# Mutating a nanobody against an SCP2 domain-containing protein

The target is an SCP2 domain-containing protein from an Actinomycetes bacterium.

Target sequence: MKLLSDEWLAFVSEQAAALPRSEGASLVMQHVVSGSPSGKVQCWVELRDGELVDLAVGKRADATCTITWTYEDALAALRGADLDVAFMRGRLKLDGDYRSFMYDLRPVFASPEGQALLAAVRSVTED

Starting nanobody, numbered sequentially rather than by an antibody scheme: QVQLQESGGGLVQAGGSLRLSCAASGNEDAFIHGGWYRQAPGKEREFVAAILYTGRIDYADSVKGRFTISRDNAKNTVYLQMNSLKPEDTAVYYCASLQLGYWGQGTQVTVSS

Predicted starting complex, target first:
Amino acid sequence: MKLLSDEWLAFVSEQAAALPRSEGASLVMQHVVSGSPSGKVQCWVELRDGELVDLAVGKRADATCTITWTYEDALAALRGADLDVAFMRGRLKLDGDYRSFMYDLRPVFASPEGQALLAAVRSVTED
Amino acid sequence: QVQLQESGGGLVQAGGSLRLSCAASGNEDAFIHGGWYRQAPGKEREFVAAILYTGRIDYADSVKGRFTISRDNAKNTVYLQMNSLKPEDTAVYYCASLQLGYWGQGTQVTVSS
């Protein structure tokens, strides 16, 4: 599956059903991704206490955090590149509620369920 | 309104040291993620160092082992200790609040041979 394709997003949505409740991990994050095979792609993800509420291609007017990066950097992050380093060096830009994205989500993705999600998504994502 | 003010720049001989300071006003959490960048004449602004709220630090390869970033949250201040300075370190140094996206006005560092 190509990263951020409709089938990729559907797969992510399926895998996210196994995520544990994580109190305080609530946000609406807007992803803005440039340099994809289809050009600029926007998608949003809503989480409530670590659980996926919904995700879709497009723009969400009430997004609480906007994450801006290239397709290449997003692929690298999925492959295990260090997000803290990307942020510090300006390859990942954050607007709005950066704490939700950088810190409140960490317990979710550090959990066994979060690691299983990342591994499953990584295994189906084309280079 | 957030204001970032650098200080401690100046002229120094190669091999010397300088300590830059950057104090923030208007937001007590300005340096949860603090950073330093620099811009030499005719070049693009480049990353120097950053410190995250967790205390995690990263440096540009060109300054590793010579520069040390630190933070004092009680003073809302980020620092850059620059040792073993070289002429190629000559630049305007900017502090940054990475999470707020604000930059200081810059302080000139000039390293003479």

All structures and outcomes here are computed predictions, and none has been checked by experiment.

## Step 1

Q: The nanobody's Asp58 lies against target Met88 and forms a salt bridge with Arg89. What happens with tyrosine in place of Asp58?

A: The mutation is predicted to weaken binding greatly, so the starting design remains the parent. No reliable bound arrangement emerges. Losing the charge that pairs with Arg89 is a likely cause, and the ring may also be too bulky.

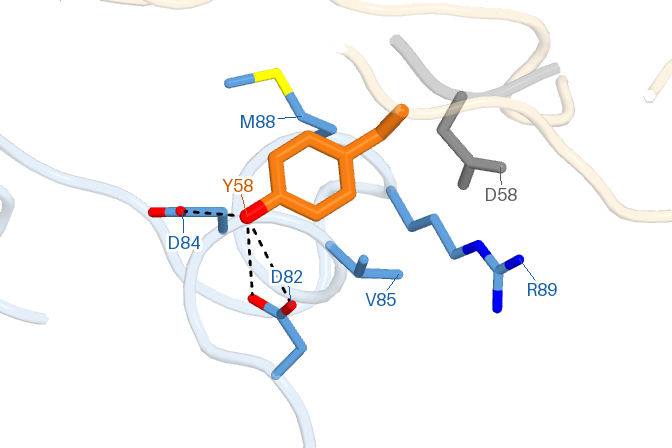
Tyrosine (orange) in place of Asp58 (gray), with target residues including Met88 and Arg89 in blue. Throughout, dashed lines are the polar contacts of just the one model drawn; the text counts only contacts that most of the models share.

## Step 2

Q: Ile32 touches target Tyr98; His33 contacts target Phe87, Tyr98 and Tyr103, hydrogen-bonding to the last; Arg56 pairs with target Asp82 and Asp84. What follows from tyrosine in place of Ile32, aspartate in place of His33 and lysine in place of Arg56?

A: The combination is computed to be favorable and becomes the parent. Tyr32 rests against target Arg99, Asp33 hydrogen-bonds to both target tyrosines, and Lys56 keeps both salt bridges. Nanobody Asp58 also reaches target Val85. A carboxylate suits two hydroxyl donors, which may help, but no single mutation can be credited.

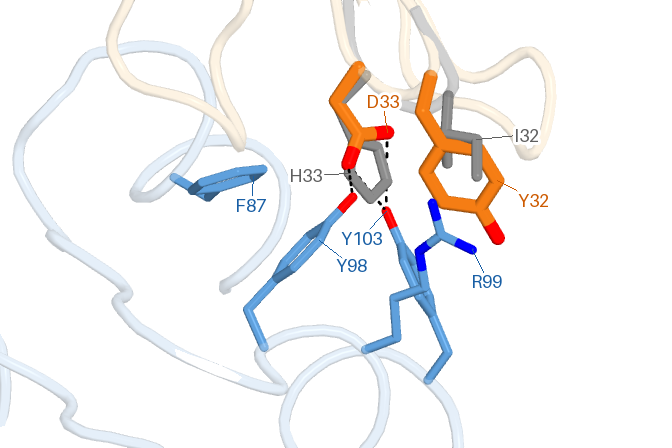
Aspartate in place of His33 and tyrosine in place of Ile32, with target Phe87, Tyr98, Arg99 and Tyr103.

## Step 3

Q: Asp33 bonds to target Tyr98 and Tyr103, Ile57 grazes target Met88, and Leu98 sits against target Phe87 and Met88. How does the design fare with asparagine in place of Asp33, leucine in place of Ile57 and methionine in place of Leu98?

A: The predicted effect is strongly negative, and the parent stays. The nanobody cannot be placed with confidence. Although each change looks conservative, the charge at 33 or the shape at 98 may be hard to replace.

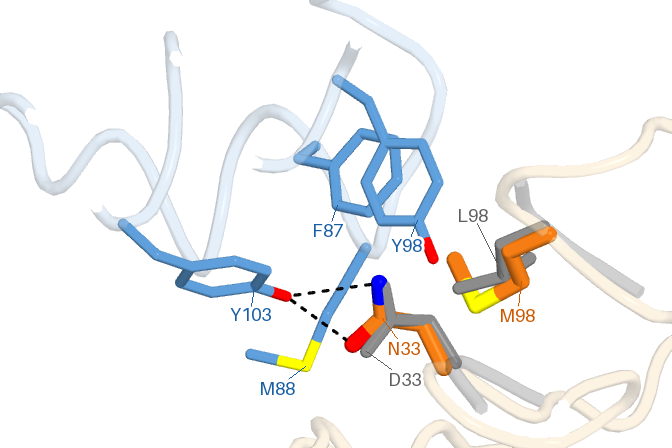
Asparagine in place of Asp33 and methionine in place of Leu98, with target Phe87, Met88, Tyr98 and Tyr103.

## Step 4

Q: Asp33 bonds to both target tyrosines, Tyr53 leans on target Tyr103, and Leu100 has no lasting contact. What comes of histidine in place of Asp33, tryptophan in place of Tyr53 and tyrosine in place of Leu100?

A: This set is computed to be highly unfavorable and is dropped. His33 bonds only to target Tyr103, Trp53 still touches that residue, and Tyr100 finds no steady partner. The missing hydrogen bond to target Tyr98 may contribute, as may tryptophan's size.

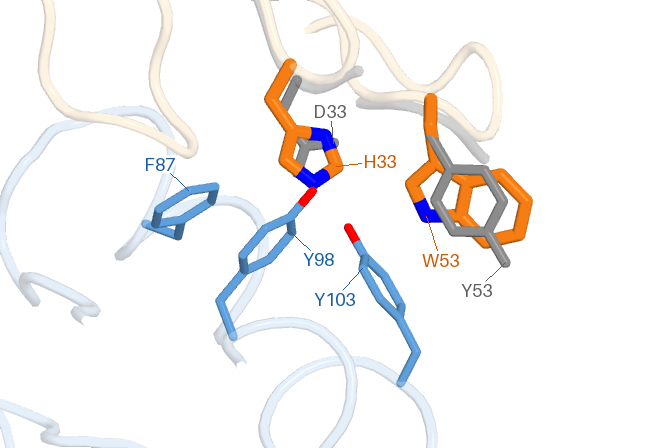
Histidine in place of Asp33 and tryptophan in place of Tyr53, with target Phe87, Tyr98 and Tyr103.

## Step 5

Q: Tyr32 rests against target Arg99. What does phenylalanine in place of Tyr32 do?

A: The predicted effect is about neutral, and the parent is kept. Phe32 touches target Arg99 and Tyr103, while nanobody Tyr53 loses its contact with Tyr103. The hydroxyl at 32 appears to matter little here.

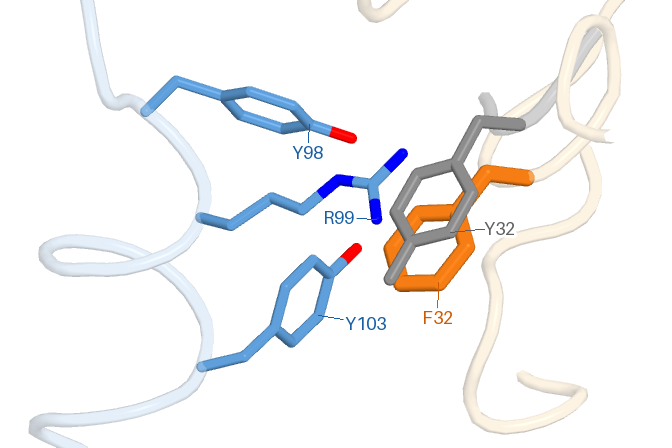
Phenylalanine in place of Tyr32, with target Tyr98, Arg99 and Tyr103.

## Step 6

Q: Tyr32 meets target Arg99, and Leu52 fits against target Asp84, Phe87 and Met88. What about histidine in place of Tyr32 with valine in place of Leu52?

A: The pair is predicted to weaken binding and is set aside. His32 adds a hydrogen bond to Arg99, but Val52 no longer reaches Phe87. The shorter side chain may give up more in hydrophobic packing than the new bond returns.

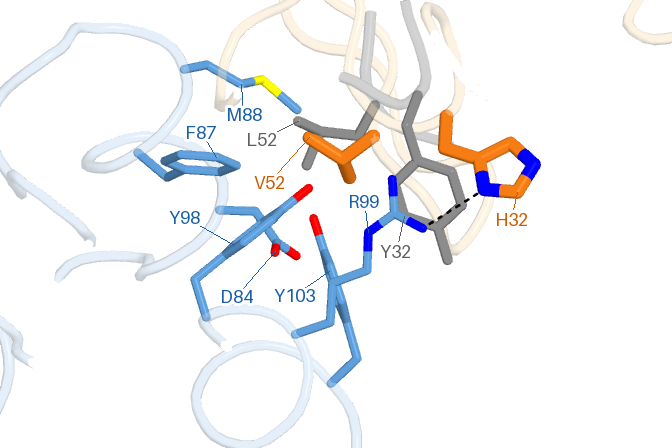
Valine in place of Leu52 and histidine in place of Tyr32, with target residues including Phe87, Met88 and Arg99.

## Step 7

Q: Tyr53 leans on target Tyr103, while Leu100 lacks a steady contact. What results from isoleucine in place of Tyr53 and tyrosine in place of Leu100?

A: Together they are predicted to strengthen binding, and both carry forward. Ile53 keeps the Tyr103 contact, and Tyr100 has no stable partner. A compact hydrophobic group may fit the target ring better, but these contacts do not clearly explain the gain.

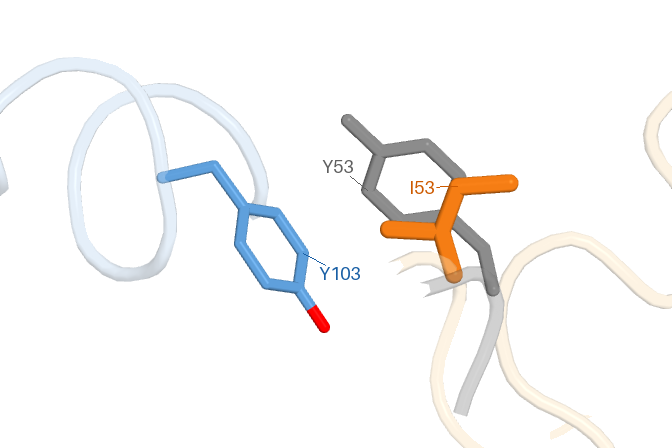
Isoleucine in place of Tyr53, with target Tyr103.

## Step 8

Q: The nanobody's Gln99 lies against target Tyr98. How does leucine in place of Gln99 compare?

A: It is computed to be unfavorable, so glutamine stays. Leu99 touches target Tyr98 and Arg99, but nanobody Tyr32 loses the contact with target Tyr103 that it has in the parent. The branched side chain may disturb the neighboring fit.

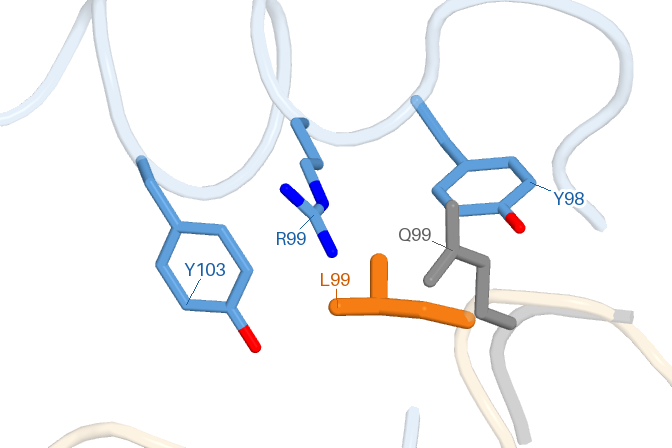
Leucine in place of Gln99, with target Tyr98, Arg99 and Tyr103.

## Step 9

Q: Tyr32 contacts target Arg99 and Tyr103, Leu52 meets target Asp84, Phe87 and Met88, and Ile57 brushes Met88. What happens with serine in place of Tyr32, glutamate in place of Leu52 and glycine in place of Ile57?

A: The predicted effect is sharply negative, and none is kept. No dependable complex is found. Plausibly, Glu52 brings negative charge to a hydrophobic patch beside Asp84, while serine sacrifices packing and glycine loosens the backbone.

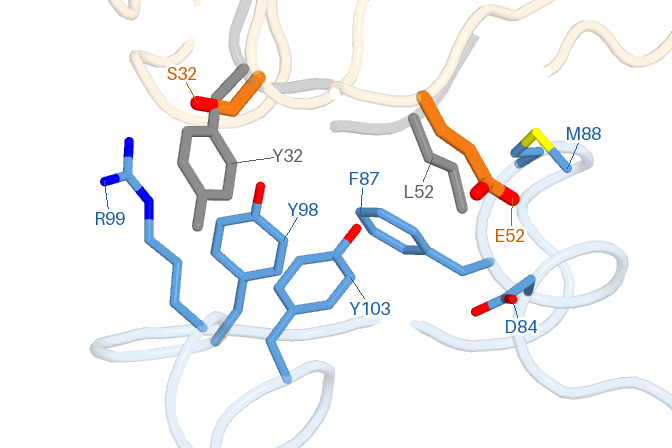
Glutamate in place of Leu52 and serine in place of Tyr32, overlaid on the parent's pose, with target residues including Asp84, Phe87, Met88 and Arg99.

## Step 10

Q: Leu52 covers target Asp84, Phe87 and Met88, Thr54 touches target Tyr103, and the backbone of Tyr59 bonds to target Arg89. What follows from aspartate in place of Leu52, serine in place of Thr54 and phenylalanine in place of Tyr59?

A: The trio is predicted to weaken binding substantially, leaving the parent unchanged. Its position on the target is uncertain. As in step 9, an acid at 52 is the main suspect, though neither step isolates it.

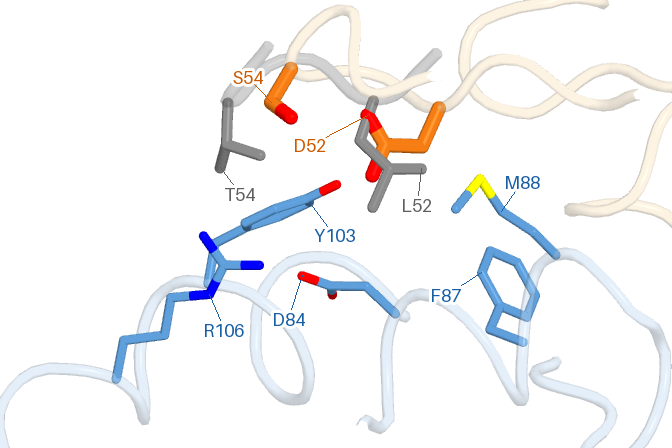
Aspartate in place of Leu52 and serine in place of Thr54, with target residues including Asp84, Phe87, Met88 and Tyr103.

## Step 11

Q: Lys56 pairs with target Asp82 and Asp84, Leu98 contacts target Phe87 and Met88, and Gln99 meets target Tyr98. What is the effect of arginine in place of Lys56, isoleucine in place of Leu98 and leucine in place of Gln99?

A: The variant is computed to be very unfavorable and is discarded. Arg56 keeps the salt bridges but no longer nestles against Asp84, Ile98 loses Met88, and Leu99 still meets Tyr98. Nanobody Tyr32 and Asp33 also lose packing against target Tyr103. Several small losses of fit probably add up.

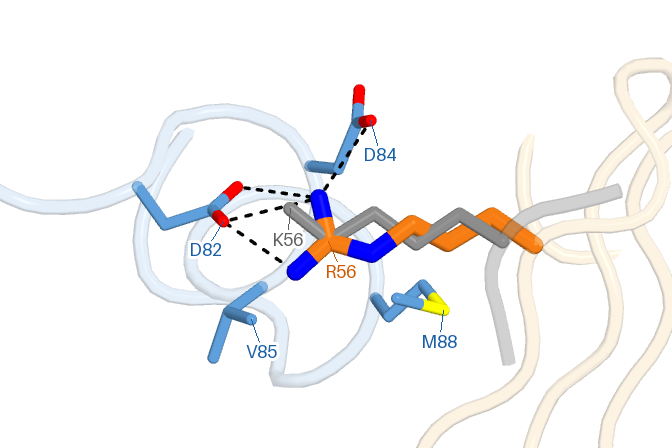
Arginine in place of Lys56, with target Asp82, Asp84, Val85 and Met88.

## Step 12

Q: Tyr32 touches target Arg99 and Tyr103, Ile53 also meets Tyr103, and Asp58 contacts target Val85 and Met88 while pairing with Arg89. What about phenylalanine in place of Tyr32, aspartate in place of Ile53 and phenylalanine in place of Asp58?

A: The parent stays, because the predicted effect is strongly negative. No trustworthy binding mode appears. Phe32 alone is roughly neutral in step 5, so suspicion falls on the charge at 53 and on the ring at 58, which echoes step 1.

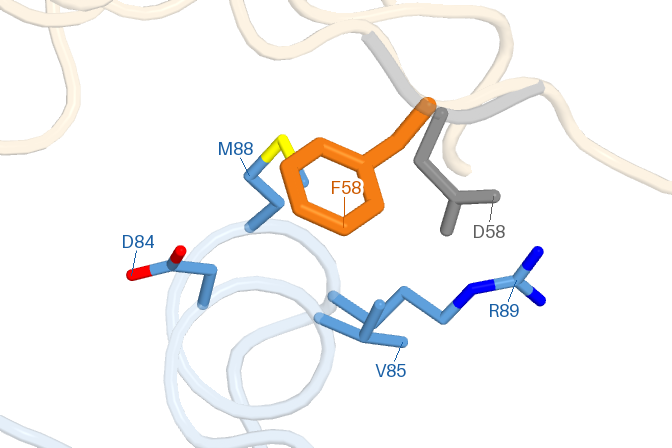
Phenylalanine in place of Asp58, overlaid on the parent's pose, with target Asp84, Val85, Met88 and Arg89.

## Step 13

Q: Ile57 only grazes target Met88. What does threonine in place of Ile57 do?

A: The predicted effect is positive, and this becomes the parent. Thr57 remains marginal to the interface. Elsewhere, the backbone of nanobody Asp29 gains a hydrogen bond to target Arg99, and nanobody Phe47 loses contact with Met88. Local contacts do not explain the gain, which may reflect a small shift in seating.

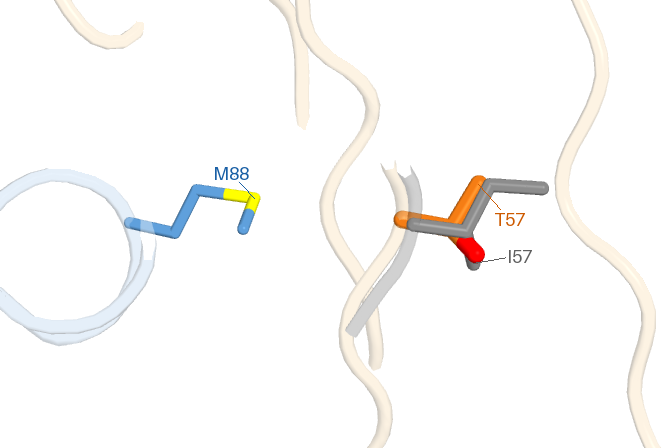
Threonine in place of Ile57, with target Met88.

## Step 14

Q: Asp58 touches target Met88 and pairs with Arg89, while the nanobody's Glu28 and Gly101 make no steady contact. What comes of isoleucine in place of Glu28, glutamate in place of Asp58 and aspartate in place of Gly101?

A: This set is predicted to strengthen binding and is carried forward. Glu58 keeps the salt bridge and lies along target Val85, Met88 and Arg89. Nanobody Gln99 gains a hydrogen bond to the backbone of target Leu94, while Ile28 and Asp101 have no lasting partners. Glutamate's extra length may improve packing while preserving the charge, though the other mutations could contribute.

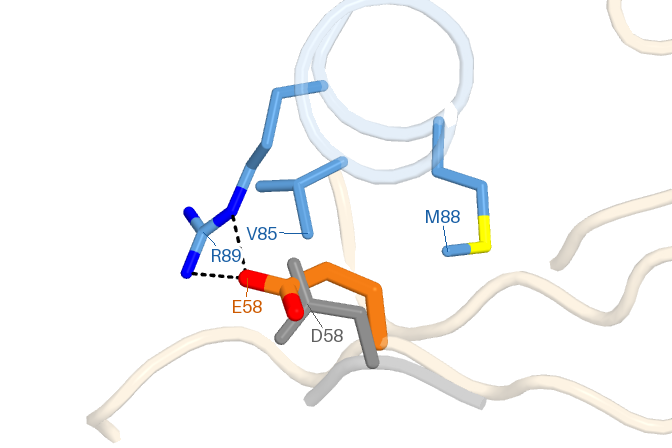
Glutamate in place of Asp58, with target Val85, Met88 and Arg89.

## Step 15

Q: Asp33 sits among target Phe87, Tyr98 and Tyr103 and bonds to both tyrosines. How does glycine in place of Asp33 fare?

A: It is computed to be highly unfavorable, so aspartate stays. Gly33 makes no steady contact, and nanobody Gln99 loses its bonds to the target backbone at Leu94 and Gly96. This suggests that Asp33 both anchors the tyrosines and supports nearby interactions.

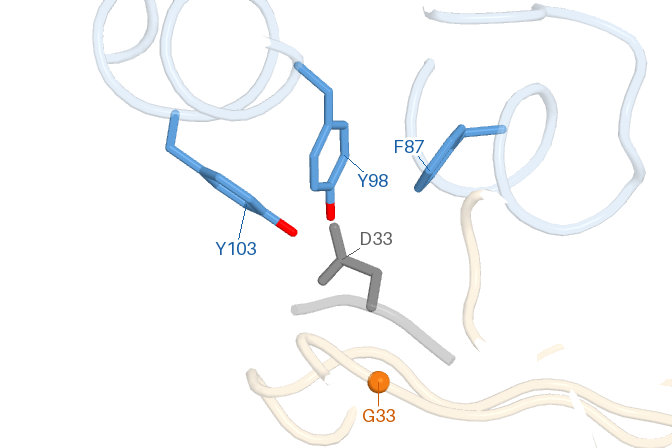
Glycine in place of Asp33, with target Phe87, Tyr98 and Tyr103.

## Step 16

Q: Tyr32 contacts target Arg99 and Tyr103, Thr54 also touches Tyr103, and Tyr59 bonds through its backbone to target Arg89. What happens with methionine in place of Tyr32, histidine in place of Thr54 and glycine in place of Tyr59?

A: The predicted effect is negative, and the parent is retained. Met32 keeps Arg99 but loses Tyr103, while His54 and Gly59 preserve the earlier contacts. Losing the ring at 32 or adding flexibility at 59 could be responsible.

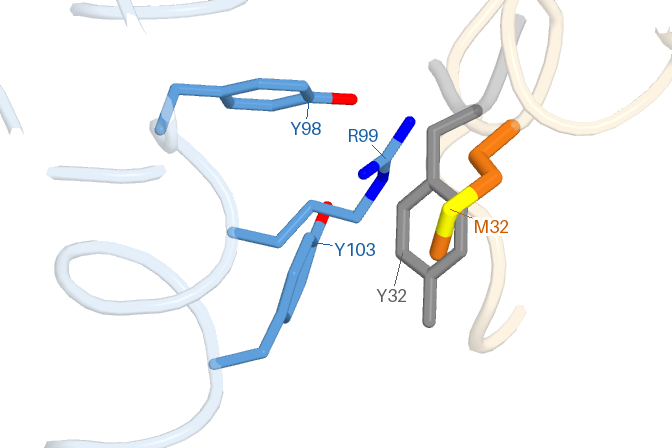
Methionine in place of Tyr32, with target Tyr98, Arg99 and Tyr103.

## The final design

The best design comes from step 14. It has a confidently modelled interface and is computed to be far more favorable than the start. Its new residues are Ile28, Tyr32, Asp33, Ile53, Lys56, Thr57, Glu58, Tyr100 and Asp101.

Final sequence: QVQLQESGGGLVQAGGSLRLSCAASGNIDAFYDGGWYRQAPGKEREFVAAILITGKTEYADSVKGRFTISRDNAKNTVYLQMNSLKPEDTAVYYCASLQYDYWGQGTQVTVSS

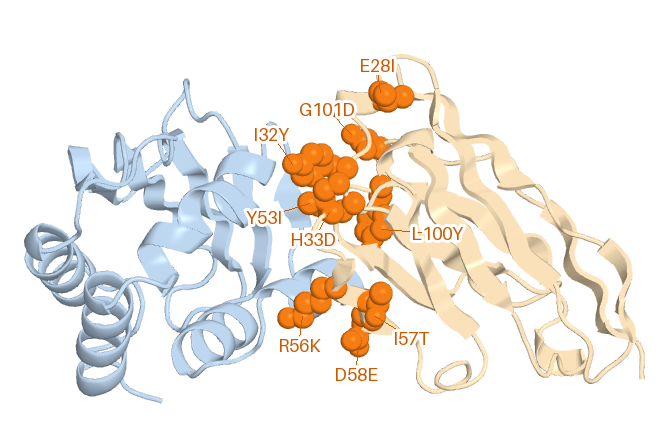
The whole final complex, with the target pale blue, the nanobody pale orange and side chains that differ from the start as orange spheres.

## What this target wants from a binder

Around target Tyr98, Arg99 and Tyr103, the predictions favor aspartate at nanobody position 33 to bond with both tyrosines, and tyrosine or phenylalanine at 32. Nanobody Ile53 and Thr54 add packing, and Gln99 bonds to the target backbone.

Over target Phe87 and Met88, they favor leucines at nanobody positions 52 and 98. Complementary charges flank this patch: Lys56 faces target Asp82 and Asp84, and an acid at 58, glutamate in the best design, faces target Arg89.

The predictions disfavor glycine at 33, an aromatic ring at 58 and leucine at 99. With less certainty, because these mutations come in groups, they also disfavor acids or valine at 52, asparagine or histidine at 33, and isoleucine or methionine at 98.